A protein surface made largely of helices offers a nanobody few free backbone groups to pair with, so recognition has to come mostly from side chains. The site considered here, on a hemerythrin-like domain-containing protein from Rhodospirillales, mixes aromatic rings, methionines and scattered charges. The problem was to cover its nonpolar parts without crowding them or leaving polar groups unpaired. All structures and binding effects described here were calculated and would still need testing at the bench.

Target sequence: MEWDAAYAIGQSAVDGDHQRLFQLFNQFNAAIAAGETRESANRFLRELADYSAYHFRREEGLMHAIGYPDYAKHKKMHDTFADFVRRQSDSEERDLEEVQFLQSYVEMWLCGHILVMDKWFGEWLDGRAGKSGAAEPIS

Starting nanobody: EVQLVESGGGLVQPGGSLRLSCVGSGRSFRLPIMGWYRQAPGQEPEFLARIISIDGEEYADSVKGRFTISRDLAKSTVYLQMDYLKPEDTAVYYCNARTYYGRDDAWGQGTQVTVSS

This is the structural model for those sequences.
């Protein structure tokens, strides 16, 4: 996954966290492509899980502090993803198809979540004056 | 290239139900944002529902409570369950998939839904 300005939400700490998540996911993909041991791949997944949890607490803390209307839905999506990645980081064995599914799952989640859910939060934050991006309600 | 094929359209009486399917080939199984739109003759396309990542669901107010989007990752399929259909739901229904950069990348050819007695 390559970082692009389209992923930016306009909050430098959050955007930095998202770039770090991309880096961690790319390290996991590189380990798989290099044929590294399953323990090495699981280590990268654990780092991704740990950093995701850290990042989610930052976003959720901000959302809660400022009264973001979609906080509960956003948090539920975070919790589901965090649980999934944590369980994967503890797996003993995976065949090739399971690894490919995992790679697709994480990529799909990060892109979709950042491009839609986190962008809406960024727009809501800025767009207390500009509400043009609210044509598709969350709920 | 991503290819999307809709199915499940047809003629149905008011109050009836239909289930639309969108089957993807290529990368559509792994596309993070997939959804449904419809277009009636002479009108702008209307957003209906989308599924974001694995479990994010969003609905237009016009169909909330009547339409349900779902995804089967194993079958590379996204569904739109449409309940209590009305004549104003008559349209061509399109499946859509968007890429990582948020641009619209793929559309199906559409499936006709006609609600008439």
């Amino acid at each position: 996954m390559e970082w692009d300005a389209a992923y930016a939400i306009g909050q430098s700490a959050v955007d930095g966290d998202h770039q770090r998540l991309f880096q961690l996911f790319n390290q996991f993909n590189a380990a798989i492509a290099a044929g590294e041991t399953r323990e090495s791949a699981n280590r990268f997944l654990r780092e991704l899980a740990d950093y995701s949890a850290y990042h989610f607490r930052r976003e959720e803390g901000l959302m809660h502090a400022i009264g973001y209307p979609d906080y509960a839905k956003h948090k539920k999506m975070h919790d589901t993803f965090a649980d999934f990645v944590r369980r994967q980081s503890d797996s003993e064995e995976r065949d090739l198809e399971e690894v490919q599914f995992l790679q697709s799952y994480v990529e799909m989640w990060l892109c979709g979540h950042i491009l839609v859910m986190d962008k809406w939060f960024g727009e809501w934050l800025d767009g207390r004056a500009g509400k043009s991006g609210a044509a598709e309600p969350i709920s | 290239e991503v290819q999307l094929v809709e199915s499940g359209g047809g003629l149905v009486q008011p109050g009836g139900s239909l289930r639309l399917s969108c089957v993807g080939s290529g990368r559509s199984f792994r596309l993070p944002i997939m959804g449904w739109y419809r277009q009636a003759p002479g009108q702008e396309p209307e957003f209906l529902a989308r599924i974001i990542s694995i479990d994010g669901e969003e609905y237009a107010d016009s169909v909330k409570g009547r339409f349900t989007i779902s995804r089967d990752l194993a079958k590379s399929t996204v569904y739109l369950q449409m309940d209590y259909l009305k004549p104003e739901d008559t349209a061509v229904y399109y499946c859509n998939a968007r890429t990582y950069y948020g641009r619209d990348d793929a559309w199906g050819q559409g499936t006709q839904v006609t609600v008439s007695s």

Residues are numbered sequentially along each chain, not by an antibody scheme. Each mutant was made from the baseline, the best design up to that point, and compared with it. The first baseline was the starting nanobody, which had no reliable placement on the target.

Ile33Trp, in CDR1, was predicted to bind worse. Neither version settled into a trustworthy pose, so no particular contact could be blamed, and the bulky indole was dropped.

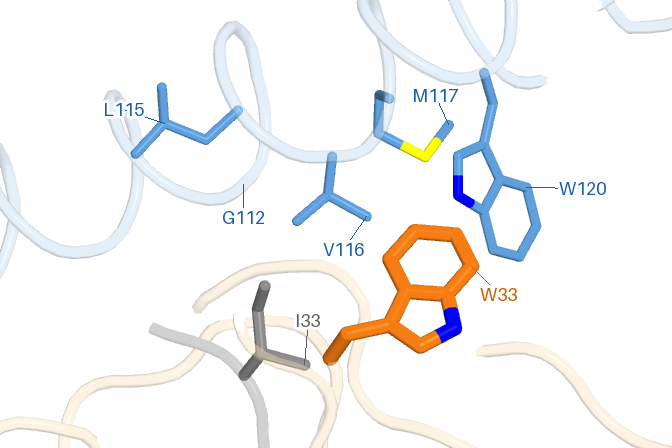
Ile33Trp near target Gly112, Leu115 and Val116, with the old side chain gray, the new one orange and the target's residues blue, as in all the close-ups. In every panel, a dashed line is a polar contact in that particular model; only those that persist from model to model count as bonds in the text.

The CDR2 pair Ser53Ile/Tyr59Glu left predicted affinity about where it was. It replaced a small hydroxyl with a branched hydrocarbon and a ring with an acid, but the placement remained uncertain and the baseline stood.

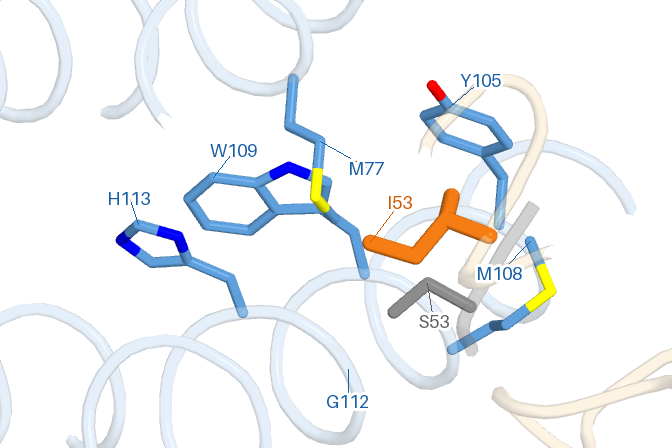
Ser53Ile with target Tyr105, Met108 and Trp109.

Pro32Gly/Glu57Tyr, spanning CDR1 and CDR2, was disfavored by the calculation. Glycine may have loosened a loop that proline restrained, but with two mutations and no dependable pose, the cause stayed open. Neither was kept.

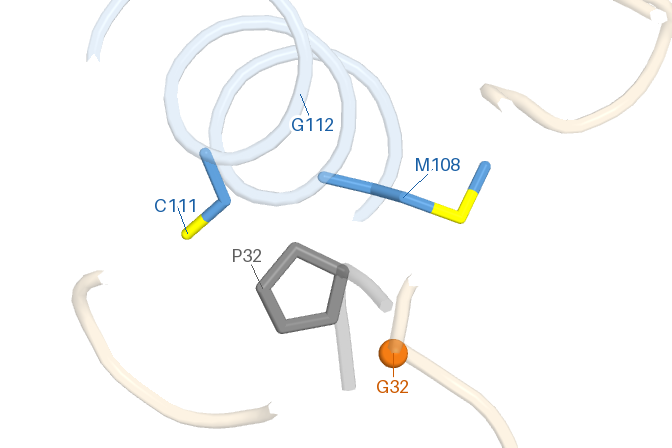
Pro32Gly with target Met108, Cys111 and Gly112.

Ile33Gly/Ile52Leu came out roughly level with the baseline in the prediction. This mutant did adopt a definable pose, in which Leu52 of CDR2 lay against target Met117 and Trp120 while Gly33 only grazed target Val116. Those nonpolar contacts brought no clear advantage, and the pair was set aside.

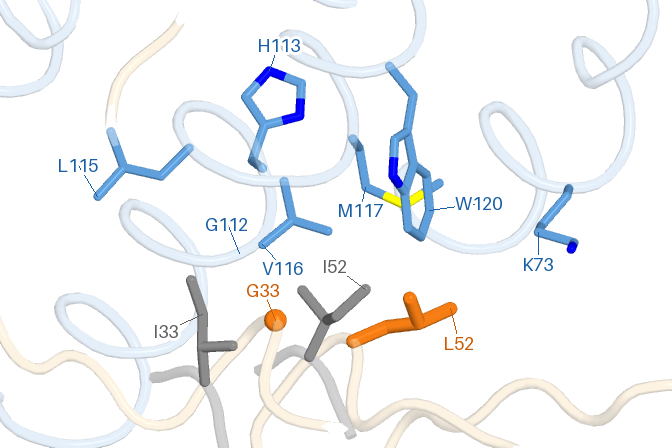
Ile33Gly/Ile52Leu with target Val116, Met117 and Trp120.

Ser53Leu made no real difference to predicted binding. A larger hydrophobic side chain at this CDR2 position was not enough to fix the nanobody's orientation, and serine stayed.

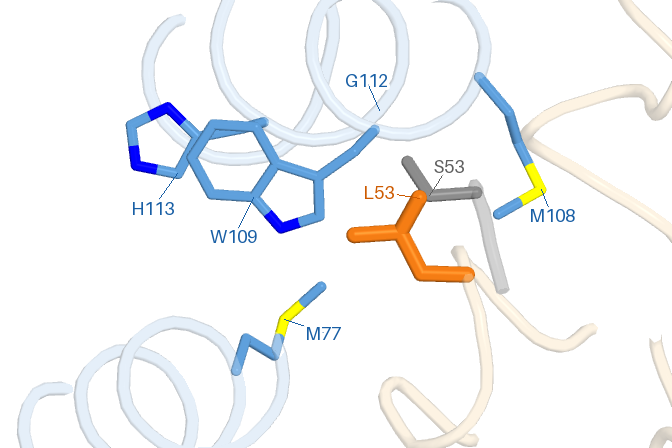
Ser53Leu with target Met108, Trp109 and Gly112.

With Ser53Pro, the nanobody was less likely to bind, by the model, and the mutation was discarded. There was no credible interface to inspect. Proline removes a backbone NH and restricts the chain, which this loop may have tolerated poorly.

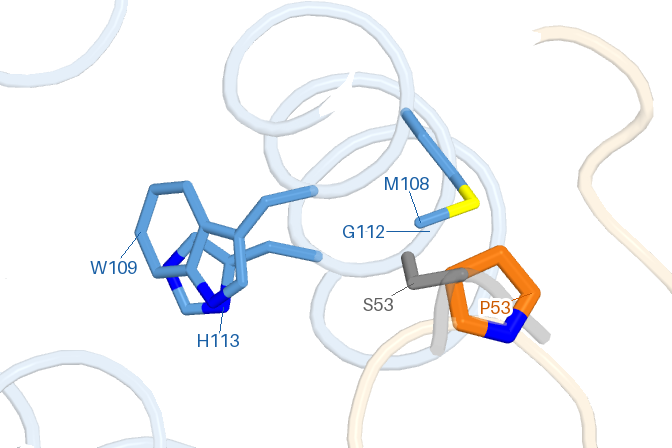
Ser53Pro with target Trp109, Gly112 and His113.

For Glu58His, also in CDR2, predicted affinity was essentially unchanged. Exchanging the carboxylate for an imidazole left the pose unresolved, and glutamate remained.

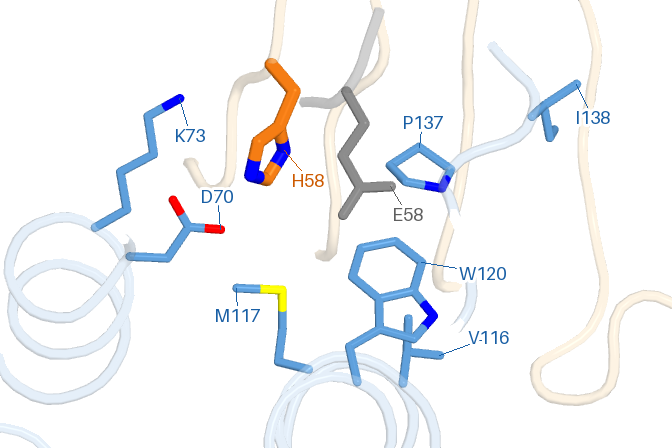
Glu58His with target Lys73, Val116 and Met117.

Ile54Ser/Tyr100Asn came out behind in the prediction. It turned sizeable side chains in CDR2 and CDR3 into small polar ones. Loss of packing surface was a plausible cause, though no reliable pose was available to check it. Both original residues were retained.

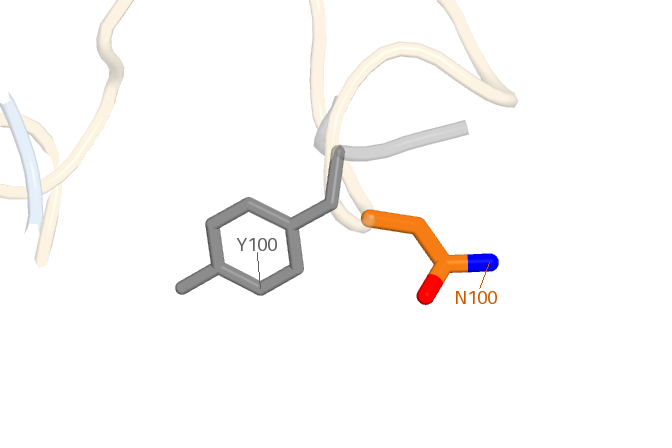
Tyr100Asn, with the old binder laid onto the new pose and no target residue close enough to be drawn.

The CDR1 pair Leu31Ser/Ile33Val was predicted to bind better and became the baseline. The nanobody now had a defined position, with Val33 resting on target Val116 and Ser31 just brushing target Met108. Valine may have offered enough hydrocarbon to meet the helix without holding the loop away. That would fit the earlier results with tryptophan and glycine, but the contribution of Ser31 could not be separated.

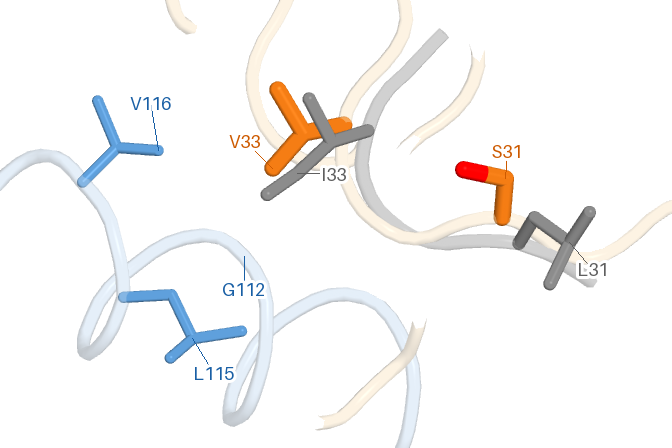
Leu31Ser/Ile33Val with target Gly112, Leu115 and Val116.

Asp55Arg, in CDR2, lowered predicted affinity sharply. Asp55 had made a hydrogen bond to target Thr80, whereas the mutant could no longer be placed with confidence. Arginine cannot stand in as an acceptor, and its long, positive side chain may also have been unwelcome near target Lys76. Aspartate stayed.

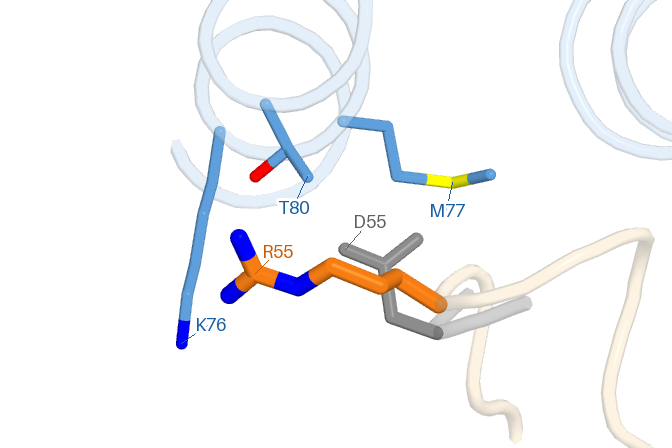
Asp55Arg, laid onto the earlier design's pose, with target Lys76, Met77 and Thr80.

The calculation strongly disfavored Ile52Phe. Ile52 had nestled among target Met77, Gly112, Val116 and Met117, and with phenylalanine the defined pose was lost. A glycine leaves a shallow hollow on a helix, and a rigid ring probably fitted there less well than an aliphatic group, consistent with leucine having been tolerated in the earlier pair. Isoleucine was kept.

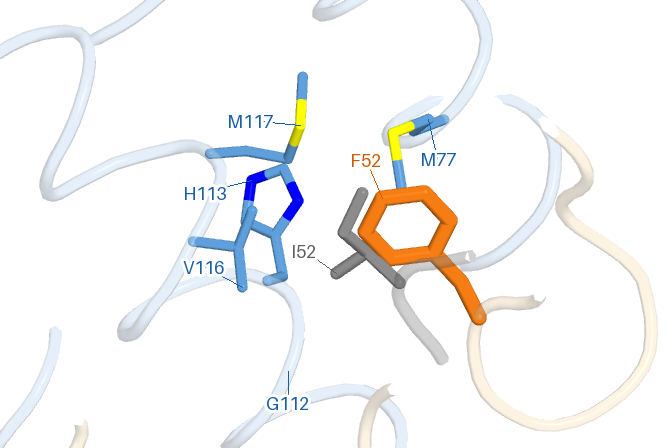
Ile52Phe with target Met77, Gly112, Val116 and Met117.

Ile54Tyr was predicted to bind worse and was not adopted. Ile54 had lain against target Tyr105 and Met108, but the tyrosine mutant had no dependable placement. Since serine had also appeared in a disfavored mutant, this spot seemed to suit a medium-sized, purely nonpolar side chain.

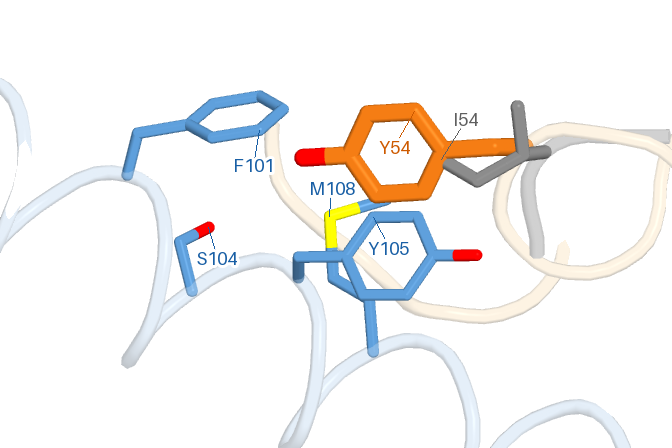
Ile54Tyr with target Phe101, Tyr105 and Met108.

Glu58Asp/Arg98Lys came out ahead in the prediction, and both mutations were carried forward. Glu58 had made only glancing contact with target Lys73 and Val116, while Asp58 lay against Ile138 and hydrogen-bonded to the backbone of Ser139 at the target's C-terminus. In CDR3, Arg98 had skimmed target Leu115 and Val116, whereas Lys98 packed properly on Leu115. The binder's Pro32 meanwhile lost contact with target Met108. Both charges were conserved, which suggested an effect of reach and shape, although neither mutation was tested alone.

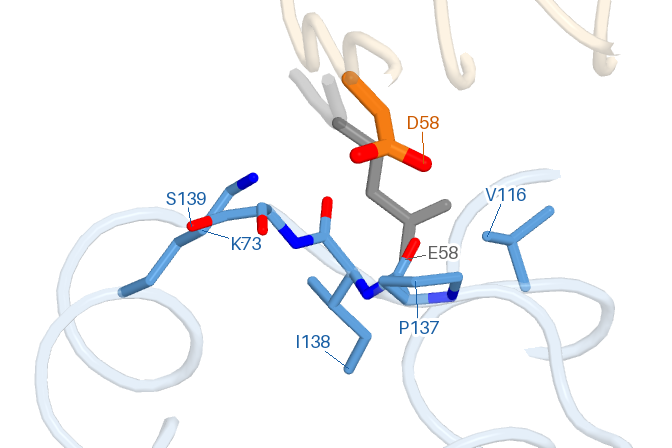
Glu58Asp with target Lys73, Ile138 and Ser139.

Gly56Thr, in CDR2, raised predicted affinity and entered the baseline. Glycine had scarcely reached target Met77, but threonine packed against it and formed a hydrogen bond to target Trp109. A methyl beside a hydroxyl seemed well matched to a methionine beside an indole. Elsewhere, the binder's Pro32 and Ser53 gained contact with target Met108, and Ser53 lost a hydrogen bond to the backbone of target His113, so some of the benefit may have come from the loops resettling.

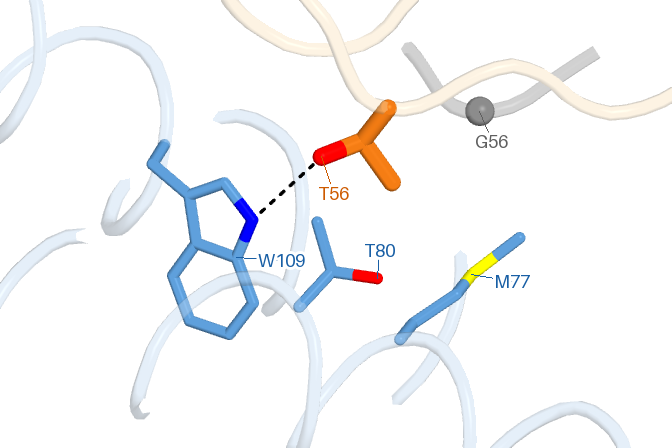
Gly56Thr with target Met77, Thr80 and Trp109.

Ser53Ala was more likely to bind, by the model, and was kept. Ser53 had hydrogen-bonded to the backbone of target Tyr105 while touching Met108 and Trp109. Alanine gave up that bond and packed against all three. A helical backbone usually has hydrogen-bond partners already, so the hydroxyl may have repaid little of the cost of burying it. Leucine, isoleucine and proline had not helped here, which hinted that small size mattered, though they were tried on the starting nanobody.

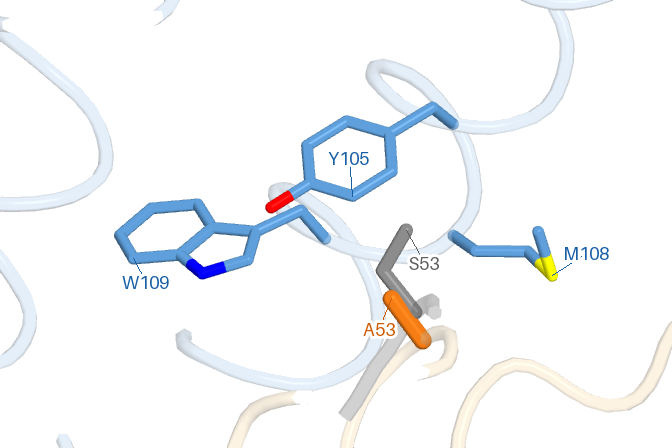
Ser53Ala with target Tyr105, Met108 and Trp109.

That mutant was the best design overall, carrying Leu31Ser/Ile33Val/Ser53Ala/Gly56Thr/Glu58Asp/Arg98Lys. It was predicted to bind far better than the starting nanobody, although confidence in its interface was only moderate.

Final nanobody: EVQLVESGGGLVQPGGSLRLSCVGSGRSFRSPVMGWYRQAPGQEPEFLARIIAIDTEDYADSVKGRFTISRDLAKSTVYLQMDYLKPEDTAVYYCNAKTYYGRDDAWGQGTQVTVSS

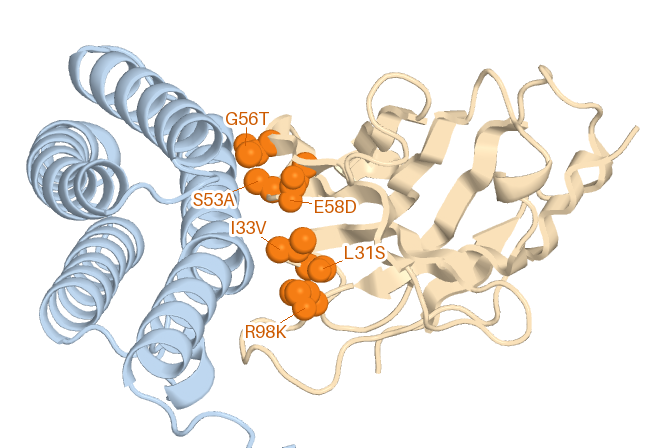
The whole final complex, with the target pale blue, the binder pale orange and the side chains that differ from the start shown as orange spheres.

Taken together, the predictions favored compact nonpolar side chains along the target helix running from Phe101 to Val116. CDR2 carried much of the final interface, with Ile52 on target Trp109, Gly112 and His113, Ala53 on Tyr105, Met108 and Trp109, and Ile54 on Phe101 and Tyr105. From CDR1, Pro32 met target Met108 and Cys111, and Val33 covered Gly112 and Val116. The binder's Arg50 and Lys98 also leaned on target Val116, its framework Leu73 on Met108, and its Tyr100 on Glu107 and Cys111.

Around that core, the modelled interface favored polar groups with a partner in reach. Thr56 kept its contacts with target Met77 and Trp109, and Asp55 now hydrogen-bonded to target Tyr105. Asp58 and Arg103 formed salt bridges with target Lys73 and Asp4, respectively, and the backbone of Tyr100 hydrogen-bonded to target Tyr7. Several partners shifted along the way, so the side-chain types were a safer guide than any single pairing. The predictions favored modest aliphatics at binder positions 33, 52 and 54, alanine at 53, threonine at 56 and short acids at 55 and 58. They argued against aromatic rings at 33, 52 or 54, proline at 53 and arginine at 55.